# A helical minibinder against a formaldehyde-activating enzyme

The starting design is a 64-residue minibinder with two helices joined by a short loop. It has no confidently predicted position on its target, the glutathione-dependent formaldehyde-activating enzyme of Ewingella americana.

Target: MSEQKSSHKGHCRCGKVELTITRPPIMTAACHCTGCQRMTSSAFSMGALVPADAFAVTRGEPEIGGLHGDSNHYHCGHCKSWLFSRPTGFESIVIVKTVMFDDLRDLPPFMETWTSEKLPWASTPAAHSYAQFPPPADLPKLIQQFASR

Starting design: QHHHHHHLGGGDDDEEELEELIDFLQTIIQMVRNGHMSPSYIKILLEIFLKFVKEIIDELLKKQ

Folding the sequences together gives this model.
């Protein structure tokens, strides 16, 4: 296991669910899709891709919320904070909501997705913007660029 | 614009997707050979690669 310093800790709004990450994110993204707008009551959601083996729920029991489609979205059962998602077919990745983590909420998005649905007044400092989603061939390059920023 | 297999002249799309698959694999190989990646990171890249292959295969099967 890496000798990284402290783990990054997070919690839902009410504190009943606590989370940890033991490795830094491999990507940060803002998603402008209308689903994320409605799930967050905001212009976009802020997520970070982390290795699944570096993520743990350390207190409480998150509940699956919203639609289950191709991703399981996990919420606190009490305060309804959206905490993380597990995309179907990508067992090695968890997408955490960065604003739930003490040390991650200040990270800007490196990329943004679904800008075809963004609110006209919303902007982010993302270095890479996609009308929908990055082509799969771009993903390794984006991850390398994020790591070396 | 990148189209998920949707946007260029007919057979050229297939050749372009195959070249993208080769480039993806070469990038993964180079990252592994650099020797600084954790197993978790390699696993994530391999899962992304397999999804890319699956999408190409699914498109080829639709043409039959």
């Amino acid at each position: 296991m890496s000798e990284q310093k402290s783990s990054h800790k997070g919690h839902c709004r009410c504190g009943k669910v606590e989370l940890t990450i033991t490795r830094p994110p491999i990507m940060t993204a803002a998603c402008h899709c209308t689903g994320c707008q409605r799930m967050t009551s905001s212009a976009f959601s802020m997520g970070a891709l982390v290795p699944a083996d570096a993520f743990a729920v350390t207190r409480g029991e998150p509940e699956i919320g919203g639609l289950h489609g191709d991703s399981n979205h996990y919420h606190c059962g009490h305060c309804k904070s959206w905490l993380f998602s597990r995309p179907t077919g990508f067992e090695s990745i968890v997408i955490v909501k960065t604003v739930m983590f003490d040390d991650l909420r200040d990270l800007p998005p490196f990329m943004e997705t679904w800008t075809s649905e963004k609110l006209p007044w919303a902007s982010t400092p993302a270095a890479h913007s996609y009308a929908q989603f990055p082509p799969p061939a771009d993903l390794p390059k984006l991850i390398q660029q994020f790591a070396s920023r | 614009q990148h189209h998920h297999h949707h946007h260029l002249g007919g057979g050229d799309d297939d050749e372009e997707e195959l070249e993208e698959l080769i480039d993806f694999l070469q990038t993964i190989i180079q990252m592994v050979r650099n020797g600084h990646m954790s197993p978790s990171y390699i696993k994530i890249l391999l899962e992304i690669f397999l999804k890319f292959v699956k999408e190409i295969i699914d498109e080829l099967l639709k043409k039959q």

All structures and effects here come from computation, and none has been confirmed by experiment. Each variant is built on and compared with the incumbent, the best design so far. Swaps always refer to binder residues.

## The second helix

What does L50I do, moving a side-chain branch closer to the backbone where Leu50 has no assignable target partner?

Prediction: The swap is neutral, and the binder's placement stays uncertain.

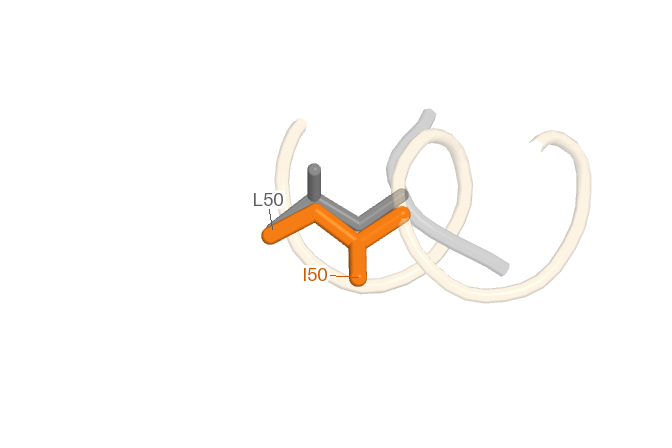
L50I, with no target residue near enough to draw; close-ups show old side chains in gray, new ones in orange and target residues in blue. In every panel, a dashed line is a polar contact in that particular model; the discussion ignores those that don't recur across predictions.

How does K51Q fare, removing the positive charge of Lys51, whose partners are also unknown?

Prediction: It makes no appreciable difference, and glutamine brings no reliable pose.

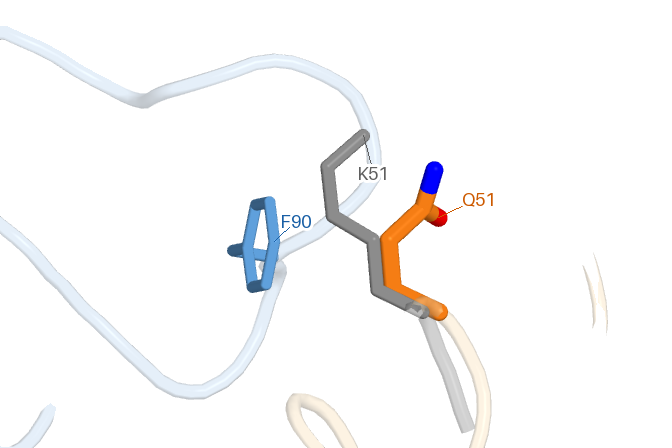
K51Q with target Phe90.

What about L45I, which reshapes Leu45, another residue without established contacts?

Prediction: This too is neutral, leaving the docking unresolved.

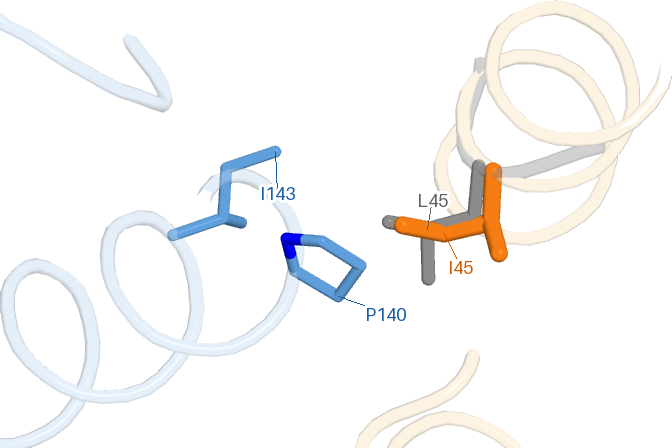
L45I with target Pro140 and Ile143.

What happens when S40D adds a negative charge and E55K reverses one, with neither Ser40 nor Glu55 placed against the target?

Prediction: The pair comes out level. With no dependable pose, there are no contacts to interpret.

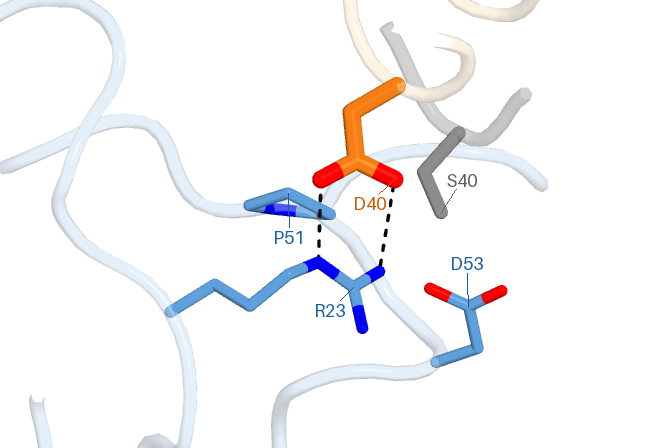
S40D with target Arg23, Pro51 and Asp53.

And if I44V and K51N together shorten Ile44 and Lys51, both still without defined partners?

Prediction: This variant is expected to bind better and becomes the incumbent. A confident pose appears, with Val44 against target Ile26, Pro51, Ser92 and Ile93, and Asn51 against target Phe90. A compact hydrophobic residue plausibly suits that mostly nonpolar patch, but neither swap can be credited alone.

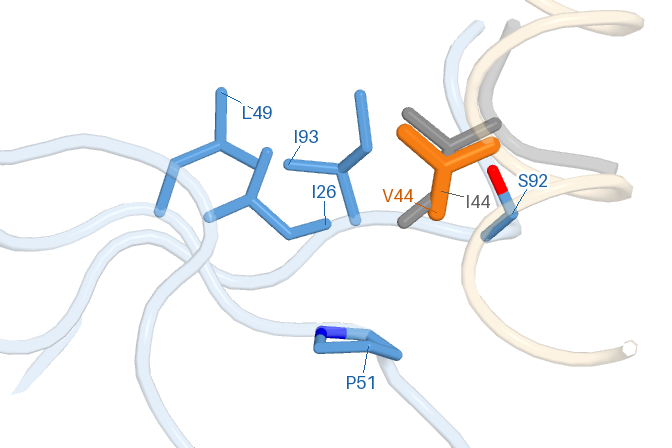
I44V with target Ile26, Leu49, Pro51, Ser92 and Ile93.

What follows from E55D, given that Glu55 only grazes target Pro136?

Prediction: The effect is neutral. The shorter Asp55 makes no lasting contact, suggesting that the original touch matters little.

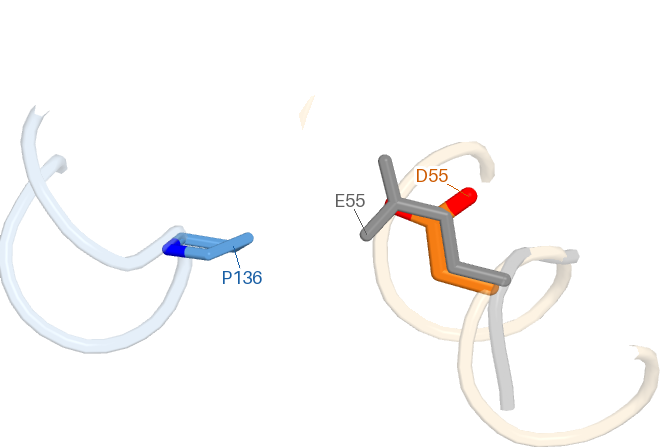
E55D with target Pro136.

Glu47 lies against target Phe90 and Ser92, hydrogen bonding to Ser92 and to the backbone of Glu91 and Ser92. What does E47K do?

Prediction: It strongly destabilizes the modelled complex, and the confident pose is lost. A carboxylate can accept hydrogen bonds from backbone NH groups, whereas lysine's side chain only donates, so an anchor on this target loop is probably gone.

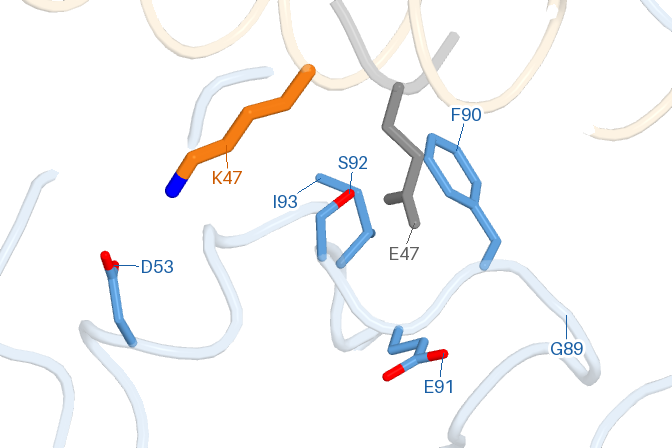
E47K with target residues Gly89 through Ile93 and Asp53.

Phe52 rests on target Pro136 and Ala137. How does the flexible side chain of F52M compare?

Prediction: It does about as well. Met52 keeps both contacts, so an aromatic ring seems unnecessary here.

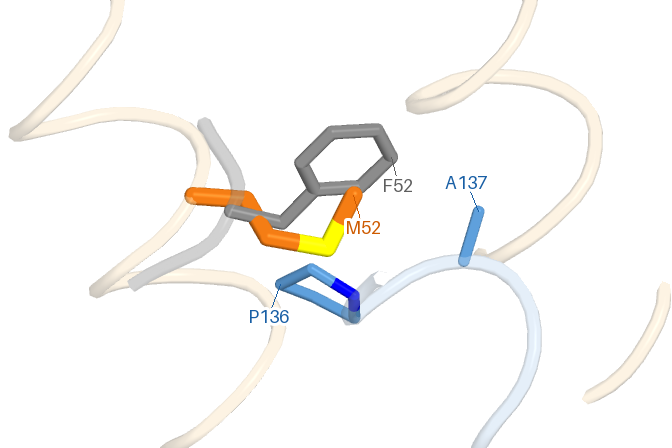
F52M with target Pro136 and Ala137.

## Around the connecting loop

What comes of P39A, at the start of the second helix, where Pro39 has no persistent target contact?

Prediction: The swap is neutral. Ala39 likewise stays clear of the target.

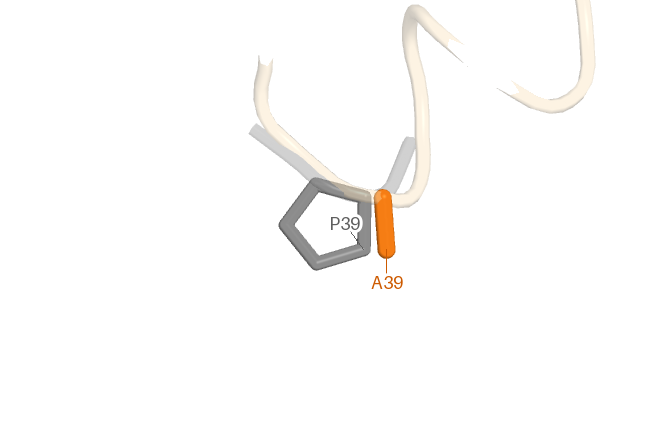
P39A, with no target residue near enough to draw.

Ser38 in the binder's loop brushes target Arg23, while Asn51 leans on target Phe90. What if S38Q and N51S are made together?

Prediction: The variant is expected to bind more weakly, and its placement becomes uncertain. Serine may be too short at 51, or glutamine awkward in the loop, but the two effects cannot be separated.

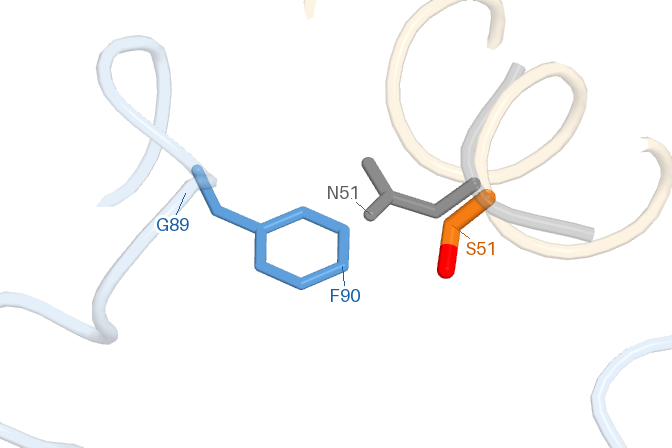
N51S with target Gly89 and Phe90.

## The first helix

Phe24 sits against Pro136 and Pro140 in the target's helical region. What is the effect of F24M?

Prediction: It is beneficial and is carried forward. Met24 meets target Ala137 and Pro140. Elsewhere, binder Ile28 gains contact with target Pro140, binder Met31 reaches target Ile143, and binder Asn51 hydrogen bonds to the backbone of target Gly89. Replacing a rigid ring with a pliable chain may let the whole helix settle closer.

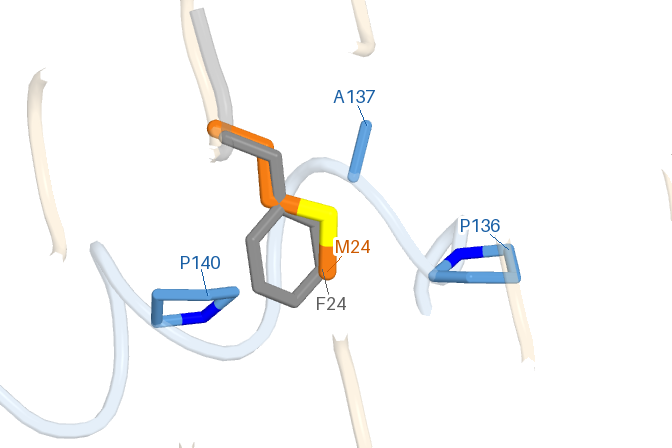
F24M with target Pro136, Ala137 and Pro140.

## The target-facing side of the second helix

Tyr41 contacts target Arg23, Ile26 and Pro51 and hydrogen bonds to the backbone of target Pro24. How does the smaller residue of Y41T fare?

Prediction: It comes out ahead and joins the incumbent. Thr41 merely skims target Ile26, so the contacts do not explain the gain. Perhaps the bulky ring hinders the fit elsewhere.

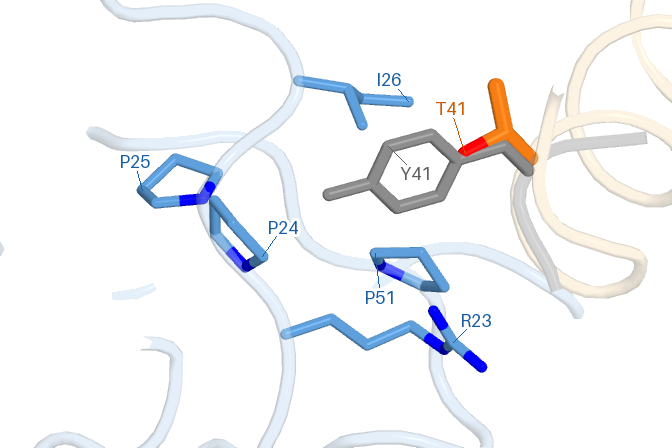
Y41T with target Arg23, Pro24, Pro25, Ile26 and Pro51.

Ile48 touches target Leu139. What happens when I48F puts a ring there?

Prediction: The binder is expected to bind more tightly, and the swap is kept. The pose shifts, and Phe48 contacts target Phe90, Ile93, Leu139 and Ile143. The larger side chain appears to fill a hydrophobic space between the target's loop, strand and helix that isoleucine cannot span.

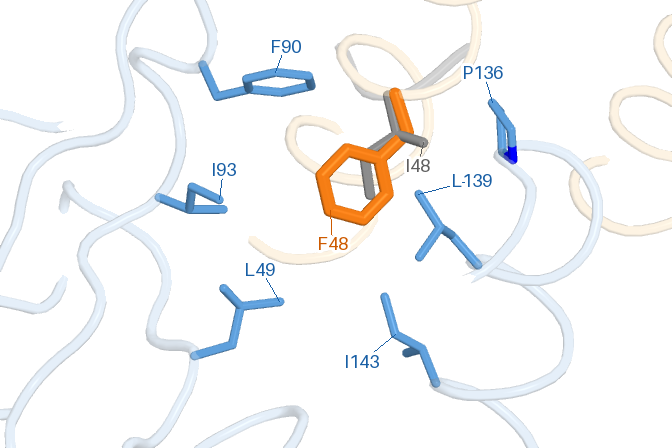
I48F with target Phe90, Ile93, Leu139 and Ile143 among the residues drawn.

Asn51 lies on target Phe90 and hydrogen bonds to the backbone of target Gly89. What does the nonpolar swap N51V bring?

Prediction: It is deleterious. Val51 still meets Phe90 but cannot make the side-chain hydrogen bond. As the pose shifts, binder Phe48 loses target Ile143, while binder Leu45 gains it and binder Phe52 gains target Leu139. The extra packing apparently fails to compensate. Asparagine's reach and amide may both matter, consistent with the earlier glutamine and serine variants.

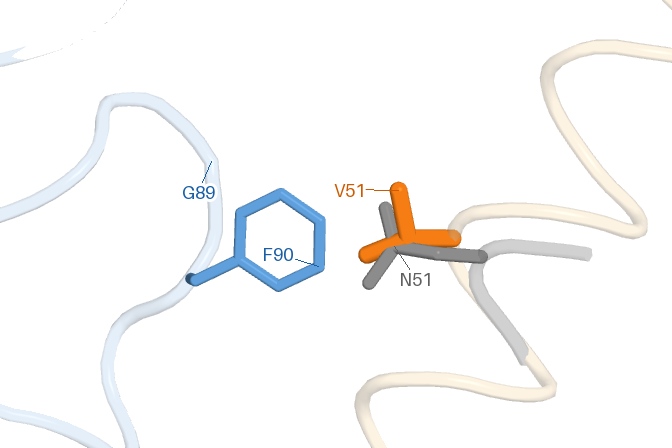
N51V with target Gly89 and Phe90.

Phe52 now touches only target Pro136. What does adding a hydroxyl through F52Y do?

Prediction: Little changes. Tyr52 keeps that contact and adds no hydrogen bond to the target, so this position seems tolerant among large side chains.

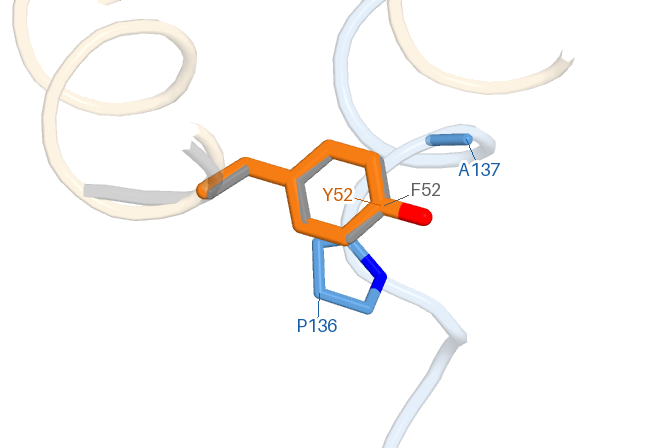
F52Y with target Pro136 and Ala137.

## The first helix and the loop beyond it

Met24 now lies across target Pro136, Ala137 and Pro140. How does M24L, of similar size but branched, compare?

Prediction: It falls far behind. Leu24 retains only Pro140, the pose moves, and binder Phe48 loses target Ile143. Since phenylalanine also trails methionine here, the surface probably suits a slender, flexible chain, and hydrophobicity alone is not enough.

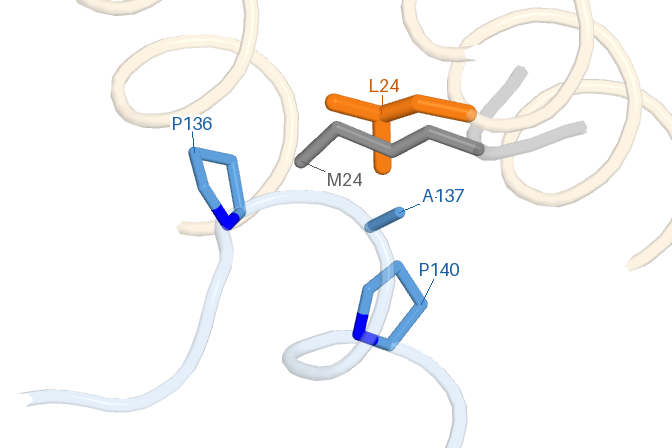
M24L with target Pro136, Ala137 and Pro140.

His36, in the binder's loop, has no stable target contact. What about H36M?

Prediction: The swap is neutral. Met36 finds no steady partner either.

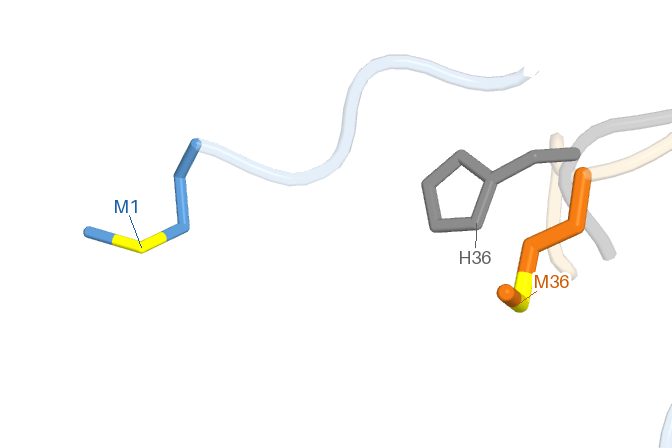
H36M with target Met1.

## The assembled interface

The best design carries F24M, Y41T, I44V, I48F and K51N. It is predicted to bind far better than the starting design, with a confidently modelled interface.

Final design: QHHHHHHLGGGDDDEEELEELIDMLQTIIQMVRNGHMSPSTIKVLLEFFLNFVKEIIDELLKKQ

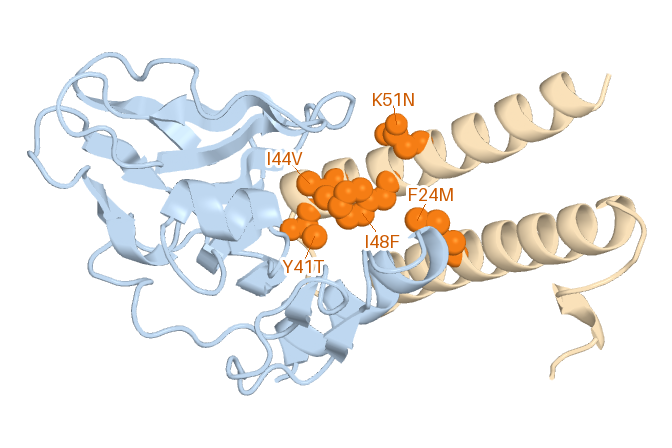
The final complex, with the target in pale blue, the binder in pale orange and side chains that differ from the start as orange spheres.

The predictions favor a hydrophobic center built from differently sized side chains. A large aromatic at binder position 48 bridges target Phe90, Ile93, Leu139 and Ile143. A compact valine at 44 covers target Ile26, Pro51, Ser92 and Ile93, though its contribution is never isolated. Flexible methionine at 24 spans target Pro136, Ala137 and Pro140, while binder Thr27, Ile28, Met31 and Leu45 also gather around Pro140.

Along the target loop from Gly89 to Ser92, they favor side chains that hydrogen bond to the backbone: glutamate at 47 and asparagine at 51. Nearby, target Asp53 forms a hydrogen bond with binder Ser40 and a salt bridge with binder Lys43, although neither is tested alone.

The predictions argue most strongly against lysine at 47 and leucine at 24. They also disfavor valine at 51, and prefer small threonine at 41 to tyrosine despite its sparser contacts. Positions 36, 39, 52 and 55 tolerate the swaps tried, while neutral results from before the binder has a confident pose say little about what the finished interface would accept.